Designing a Nanobody Against a Bacterial DUF3768 Protein

How can a binder cover a surface that is both acidic and oily? The target, a bacterial DUF3768 domain-containing protein, offers a site where aspartate and glutamate lie among aromatic rings and prolines. Covering a carboxylate strips away water that polar partners must replace, while the rings call for close nonpolar contact.

Target sequence, possibly a single domain of the protein: MHDENATQMAALNGQARRSFDGCRVVITQGIQALGEASISSVLSAVRQFDAFTCDNDPFGEQDFGQITHDGHSIFWKFDYYDLDFTMHSPDPSDPSVTARILTVMLAEEY

Starting nanobody: QVQLQESGGGLVQAGGSLRLSCAASGYTVSTGKNGWYRQAPGKEREFVAAIYSGGSTRYADSVKGRFTISRDNAKNTVYLQMNSLKPEDTAVYYCAALVMSRGIKLYWGQGTQVTVSS

The predicted pose of the binder on its target:
């Protein structure tokens, strides 16, 4: 069983990922180069992602994953900053001190 | 090939300290998500601490304030500083790395025994 803070992290990350609310969504140059229709399909796939396993999400925080689109391997990933974007968040499980960035990128860009 | 090599376990008196090390090769620790788990005899493996690629950390409630996870990017090593140790901290401690390279894959160290005597 995951710890209580991991459950909170998964709830915050999942809500933000599915809604794009409570985070800033960033797409990289590689994703932008795919074109508007592909960008839309990729973002929809990220919002609908549910393929978490004990091998790819062992901490149970639902904070990154991998999808495939038209033969491209694509990562999505949360990063946690303080509210001023000057350093890492002091407590990623506390949204009152955390700014979430959801980055969608080609695997080769990472 | 990713490898994790743990060290620093041992026998220590209650109230004492130990520092565990996890020397990593085959990936850069600052690009992965690294953590520590522990398993006491007859119990499930439980989360202890994690350090995210961006440097944020998270701790199990049972160790918060006593344990500190950190990393040294120049040595490609992750640490767990364990202070104010209690008999209930006795366990095999495992380093774990979730690596994003050609895919997302979990790697484990071999484990190191920590025994806290009263």
């Amino acid at each position: 069983m995951h710890d209580e803070n991991a459950t909170q992290m998964a709830a915050l990350n999942g809500q933000a990922r599915r809604s794009f609310d409570g985070c800033r969504v960033v797409i990289t140059q590689g994703i932008q180069a795919l074109g508007e229709a592909s960008i839309s399909s990729v973002l929809s796939a990220v919002r609908q992602f549910d393929a978490f396993t004990c091998d790819n999400d062992p901490f149970g925080e639902q904070d990154f994953g991998q999808i495939t689109h038209d033969g491209h391997s694509i990562f999505w990933k949360f990063d946690y900053y303080d509210l001023d974007f000057t350093m890492h968040s002091p407590d990623p499980s506390d949204p009152s001190v955390t700014a979430r960035i959801l980055t969608v990128m080609l695997a080769e860009e990472y | 090939q990713v490898q994790l090599q743990e060290s620093g376990g041992g026998l220590v008196q209650a109230g004492g300290s130990l520092r565990l090390s996890c020397a990593a090769s085959g990936y850069t620790v600052s690009t992965g998500k690294n953590g520590w788990y522990r398993q006491a005899p007859g119990k499930e493996r439980e989360f202890v601490a994690a350090i995210y690629s961006g440097g944020s950390t998270r701790y199990a409630d049972s160790v918060k304030g006593r344990f500190t996870i950190s990393r040294d990017n120049a040595k490609n090593t992750v640490y767990l500083q364990m202070n104010s140790l209690k008999p209930e901290d006795t366990a095999v401690y495992y380093c774990a790395a979730l690596v994003m390279s050609r895919g997302i894959k979990l790697y484990w160290g071999q484990g190191t025994q920590v025994t806290v005597s009263s």

Numbering runs sequentially along each chain, not by an antibody scheme. Every structure and outcome here is computed, and none is measured. Each design mutates the current lead, initially the starting nanobody, and is compared with it.

What does Y52L do in CDR2?

Prediction: Affinity decreases sharply. Binder Tyr52 lies against target Met9, Glu61, Tyr80 and Pro92 and hydrogen-bonds to Glu61. Leucine offers neither the broad ring nor the hydroxyl, which may be why the variant has no reliable binding mode.

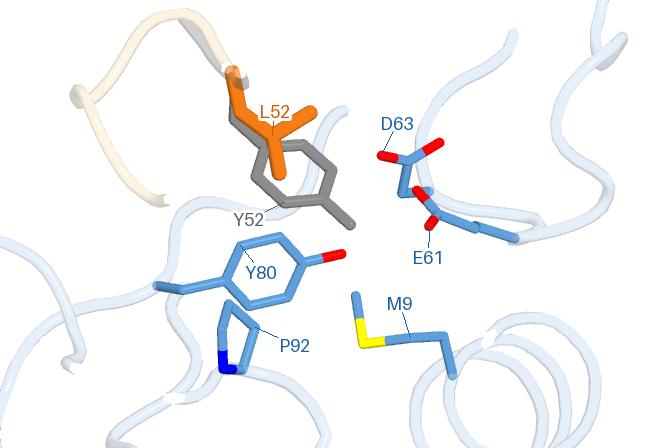
Y52L overlaid on the earlier pose near target Met9, Glu61, Tyr80 and Pro92, with the old side chain gray, the new one orange and target residues blue. Throughout, dashed lines are the polar contacts of just the one model drawn; a bond that most other predictions lack is treated as absent in the text.

How does T31R in CDR1 fare with R58E in CDR2?

Prediction: The pair is strongly deleterious, and docking becomes uncertain. Binder Thr31 has a backbone hydrogen bond to target Tyr110, while binder Arg58 forms salt bridges with target Asp3 and Glu61. Glutamate would probably repel those acids, though the mutations are not separated here.

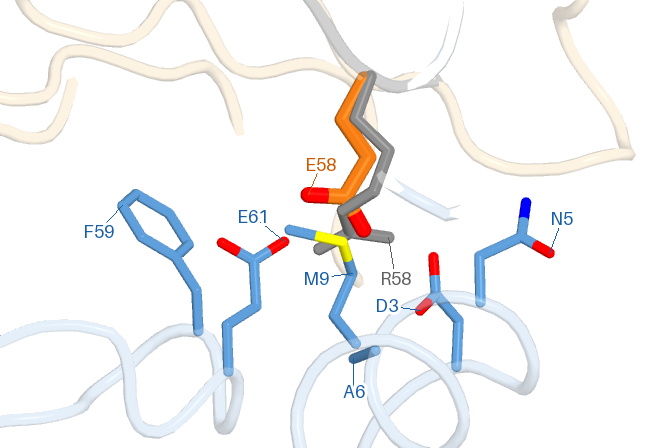
R58E overlaid on the earlier pose near target Asp3, Asn5, Ala6 and Glu61.

What about R58G alone?

Prediction: It greatly reduces affinity, leaving no dependable pose. Glycine removes the salt bridges and the side chain that rests against target Asn5 and Ala6. Losing the arginine is apparently costly even without added repulsion.

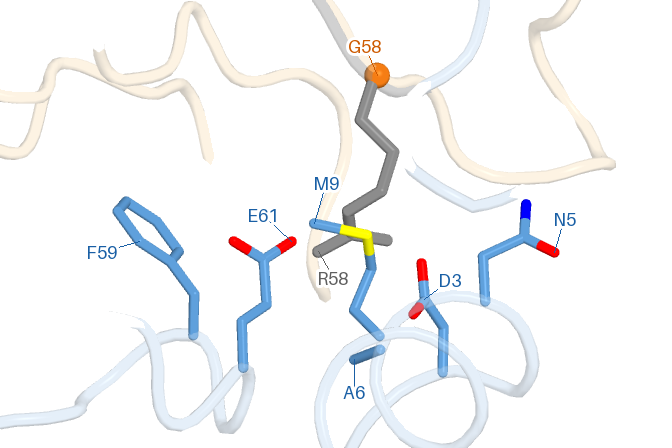
R58G overlaid on the earlier pose near target Asp3, Asn5, Ala6 and Glu61.

What happens with M100W and S101V in CDR3?

Prediction: Affinity falls steeply. Binder Met100 nestles among target Phe64, Phe75, Lys77 and Tyr110, whereas binder Ser101 only grazes Phe75. The variant cannot be placed reliably. Rigid tryptophan may not fit where flexible methionine does, but valine could share the blame.

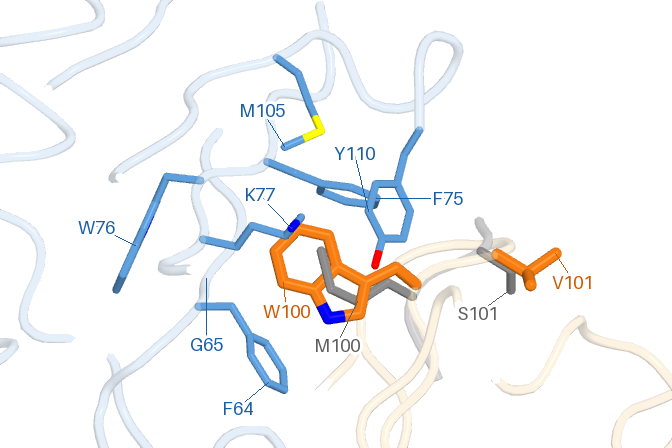
M100W and S101V with target Phe64, Phe75, Lys77 and Tyr110.

How does T57F in CDR2 compare?

Prediction: It is neutral. Binder Thr57 brushes target Pro92, and the new ring leans on target His88. Elsewhere, contacts with target Met1 appear, but binder Tyr59 loses its backbone hydrogen bond to target Asn5. Gains and losses may cancel, and the lead stands.

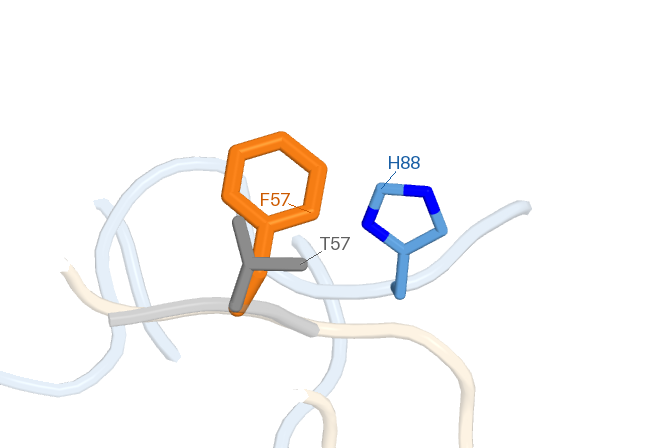
T57F beside target His88.

What follows from S53R in CDR2?

Prediction: Affinity decreases, and the binding mode is in doubt. The small hydroxyl of binder Ser53 hydrogen-bonds to target Lys77. Arginine plausibly crowds this spot and brings positive charge too near the lysine.

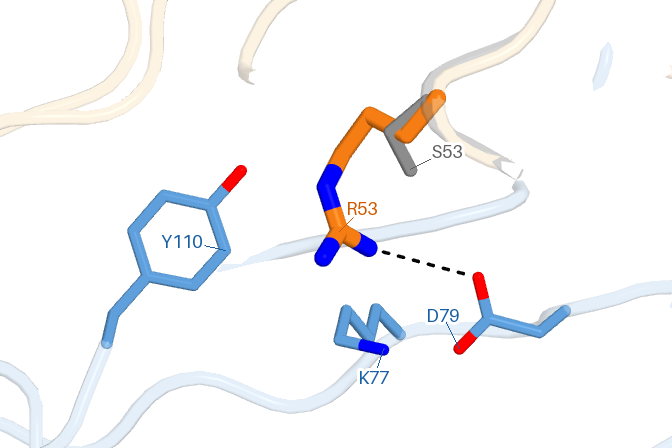
S53R near target Lys77, Asp79 and Tyr110.

What is the effect of R102N in CDR3?

Prediction: Affinity is about unchanged. Binder Arg102 only skims target Gln66, and asparagine makes no lasting contact, so this position seems to contribute little. The mutation is not kept.

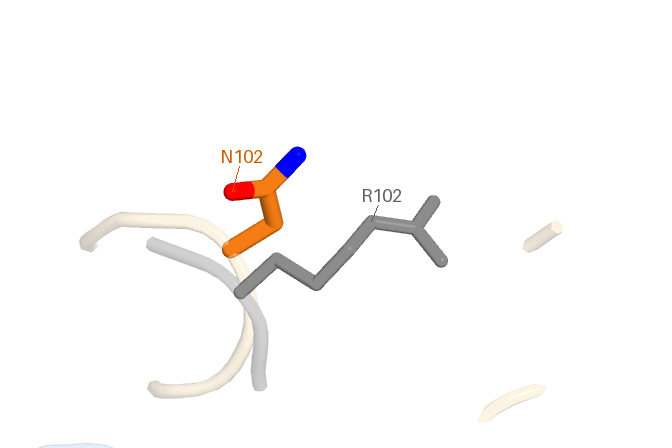
R102N, with no target residue close enough to draw.

How does T31R fare with G54T in CDR2?

Prediction: The pair is beneficial and gives the new lead. Binder Arg31 keeps the backbone hydrogen bond to target Tyr110, adds one to that residue's backbone and lies against it. Where binder Gly54 hardly reaches target His88, threonine meets Asp79, Tyr81 and His88 and hydrogen-bonds to the Tyr80 backbone. Neighboring binder Ser53 gains a hydrogen bond to target Asp79.

Either mutation may supply the gain. Since Arg31 is accommodated here, R58E becomes the likelier cause of the earlier pair's loss.

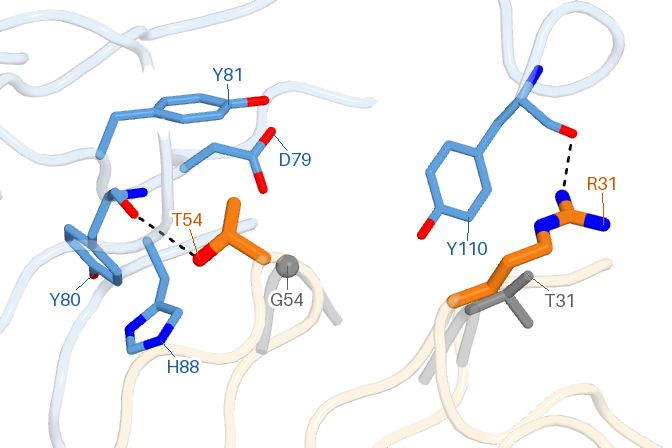
G54T and T31R with target Asp79, Tyr80, Tyr81, His88 and Tyr110.

What do T57A and R58F do together in CDR2?

Prediction: They are highly deleterious, and no trustworthy complex emerges. Binder Thr57 has little contact to lose. Phenylalanine retains bulk at position 58 but cannot form salt bridges with target Asp3 and Glu61, making it the likelier cause.

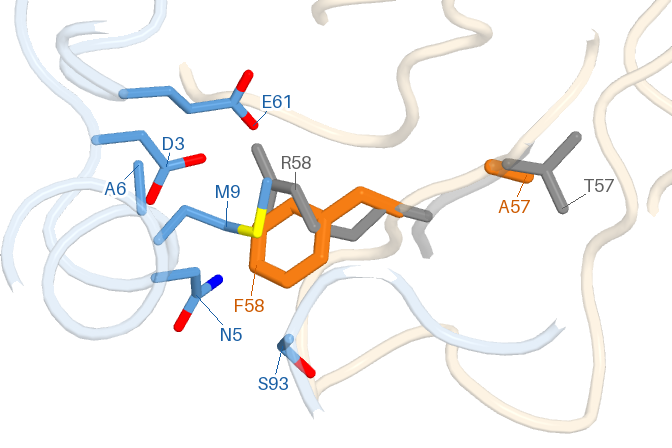
R58F and T57A with target Asp3, Asn5, Ala6, Glu61 and Ser93.

What about R31F in CDR1 with G103Y in CDR3?

Prediction: Affinity drops greatly, with the pose unresolved. Phenylalanine cannot hydrogen-bond through its side chain to target Tyr110 as binder Arg31 does. Tyrosine adds bulk where binder Gly103 passes target Gln66 and Phe75, and may distort the loop. Either could be responsible.

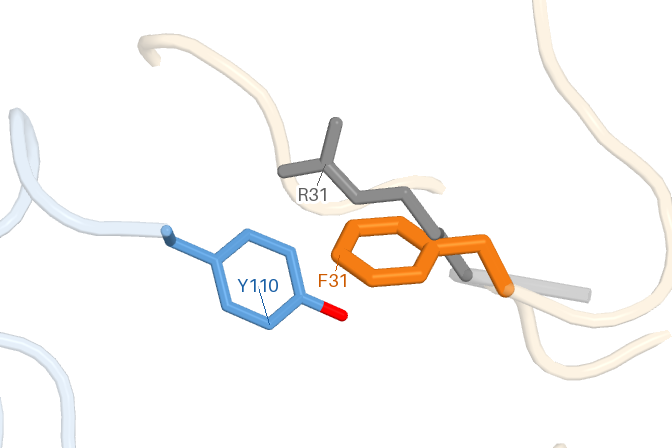
R31F beside target Tyr110.

What comes of G32A in CDR1 with S101L in CDR3?

Prediction: Affinity increases, and both mutations join the lead. Binder position 32 has no steady target contact before or after, and Leu101, like serine, only grazes target Phe75. Binder Tyr37 gains a hydrogen bond to the target Met1 backbone, but binder Asp61 moves near the like charge of target Glu4. The contacts do not clearly explain the gain.

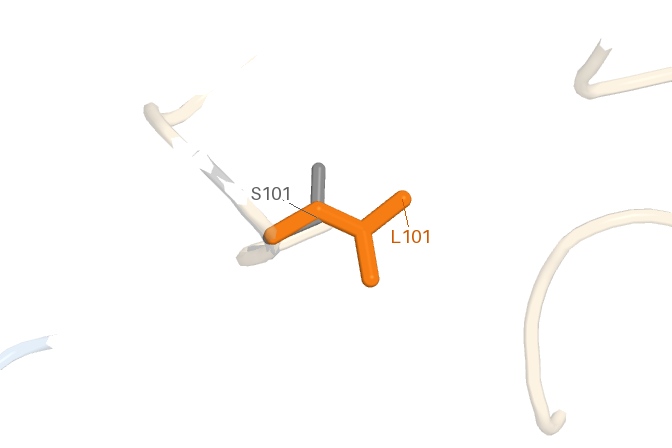
S101L, with no target residue close enough to draw.

How does T54Y in CDR2 fare with L101G in CDR3?

Prediction: The pair greatly reduces affinity and leaves the placement uncertain. Tyrosine may be too large for the niche binder Thr54 fills beside target Asp79, Tyr81 and His88. Glycine gives up little contact with target Phe75 but could loosen CDR3, so the cause remains open.

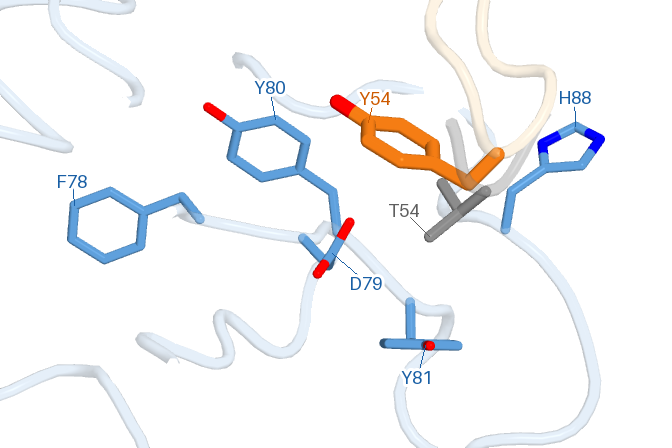
T54Y among target Asp79, Tyr80, Tyr81 and His88.

What happens with G35A in CDR1 and R58N in CDR2?

Prediction: Affinity decreases steeply, and no convincing pose remains. Alanine adds a methyl where binder Gly35 just reaches target Phe59. Asparagine is polar, but short and uncharged beside target Asp3 and Glu61. The result fits a need for binder Arg58, without clearing G35A.

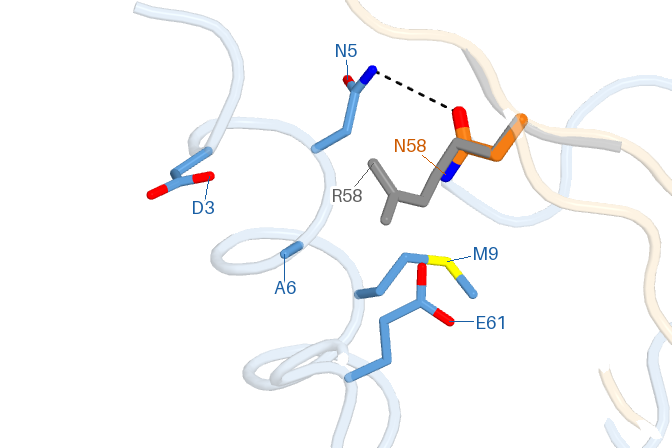
R58N near target Asp3, Asn5, Ala6 and Glu61.

What do S56I in CDR2 and L106M in CDR3 bring?

Prediction: They are strongly deleterious, with docking unreliable. Binder Ser56 hydrogen-bonds to the backbones of target Tyr80 and Ser89, beside His88 and Pro92. Isoleucine lacks the hydroxyl and needs more room. Swapping binder Leu106 for methionine against target Pro58 looks milder, but is not tested alone.

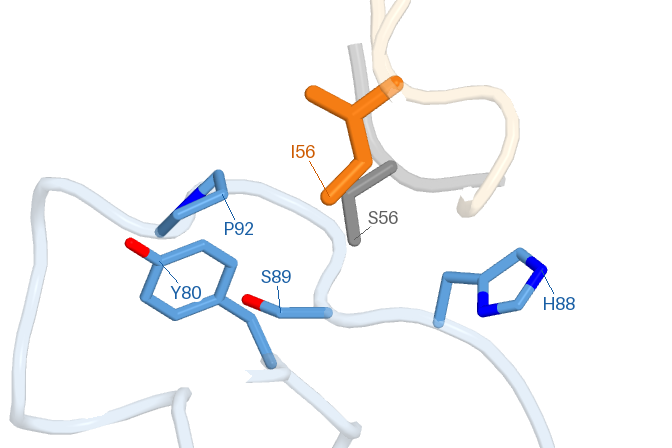
S56I among target Tyr80, His88, Ser89 and Pro92.

How does K33R in CDR1 compare when joined by G55S in CDR2?

Prediction: The pair reduces affinity. Binder Lys33 forms salt bridges with target Glu61 and Asp63 and touches Phe59 and Phe64. Arginine keeps Glu61 and Phe59 but loses the others, while position 55 still only brushes target His88. Lysine's compact charged tip may fit these acids better, although G55S could also matter.

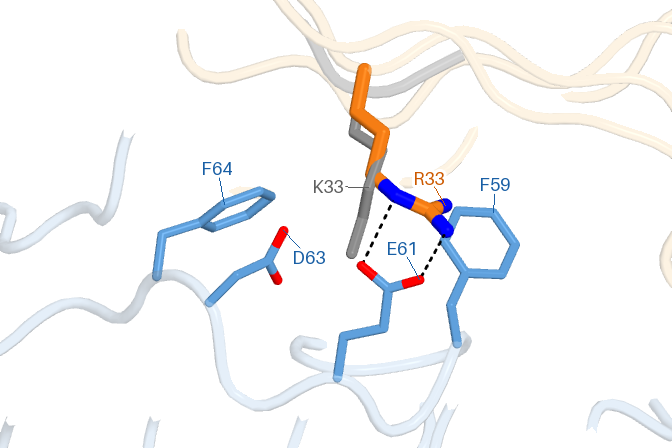
K33R with target Phe59, Glu61, Asp63 and Phe64.

What is the effect of S56A in CDR2 with L98A in CDR3?

Prediction: Affinity decreases. Binder Ala56 still touches target His88 and Pro92 but loses serine's hydrogen bonds. Binder Leu98 covers target Asn56, Pro58 and Phe64, whereas alanine meets only Phe59. Lost polar and nonpolar contacts may both contribute.

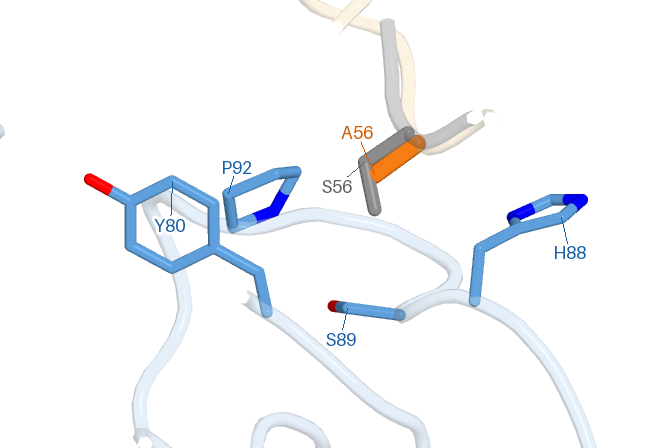
S56A among target Tyr80, His88, Ser89 and Pro92.

What does L106G do in CDR3?

Prediction: Affinity increases greatly, and this design becomes the lead. Binder Leu106 rests on target Pro58, whereas glycine makes a backbone-to-backbone hydrogen bond with target Asp55. Binder Trp108 now meets target Pro58, and binder Ala96 reaches target Phe59, although some contacts elsewhere lapse. Removing the side chain probably lets the end of CDR3 settle closer to this target loop.

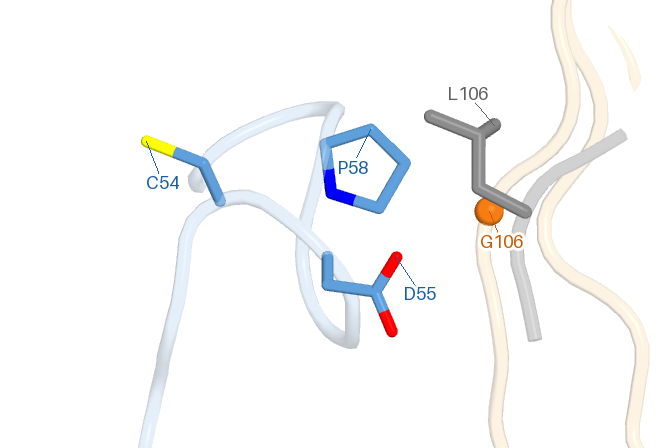
L106G near target Cys54, Asp55 and Pro58.

What about T54V in CDR2 with L98N in CDR3?

Prediction: The pair is neutral and is not kept. Binder Val54 preserves contact with target Asp79 and Tyr81 but loses the hydrogen bond to the Tyr80 backbone. Binder Asn98 retains leucine's contacts with target Pro58, Phe59 and Phe64 and adds a hydrogen bond to the Asn56 backbone. The changes may offset each other, or size may matter more than polarity at both positions.

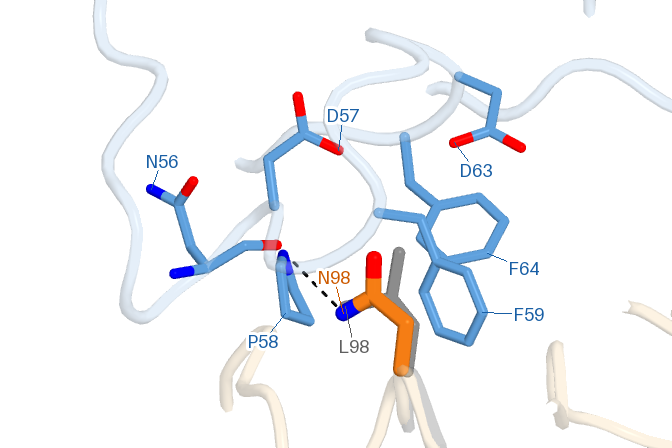
L98N among target Asn56, Pro58, Phe59 and Phe64.

The best design overall carries T31R, G32A, G54T, S101L and L106G. Its interface is modelled with confidence, and its predicted affinity is far above that of the starting nanobody.

Final sequence: QVQLQESGGGLVQAGGSLRLSCAASGYTVSRAKNGWYRQAPGKEREFVAAIYSTGSTRYADSVKGRFTISRDNAKNTVYLQMNSLKPEDTAVYYCAALVMLRGIKGYWGQGTQVTVSS

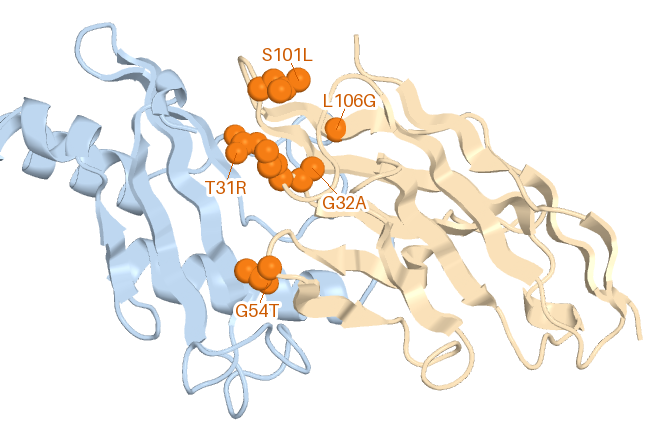
The whole final complex, with the target pale blue, the binder pale orange and side chains that differ from the start as orange spheres.

What does this target want from a binder? The predictions favor positive charge at its acids: binder Arg58 for target Asp3 and Glu61, and binder Lys33 for target Glu61 and Asp63. Binder Tyr52 adds a ring and a hydroxyl to the same region. They also favor small CDR2 side chains, with serine at 53 and 56 for hydrogen bonding and threonine, or possibly valine, at 54. Binder Arg31 suits target Tyr110, though its benefit is seen only alongside Thr54.

In CDR3, the favored pattern is flexible Met100 among the target's aromatic rings, a medium-sized residue at 98 over target Pro58, Phe59 and Phe64, and glycine at 106 so that the backbones can meet. Ala32 and Leu101 help as a pair for unclear reasons, while positions 57 and 102 tolerate the single mutations tried.

The predictions argue against replacing binder Arg58, trading Tyr52 for leucine or putting arginine at 53. Bulky residues at 54, 56, 100 and 103 also look risky, although that evidence comes only from paired mutations.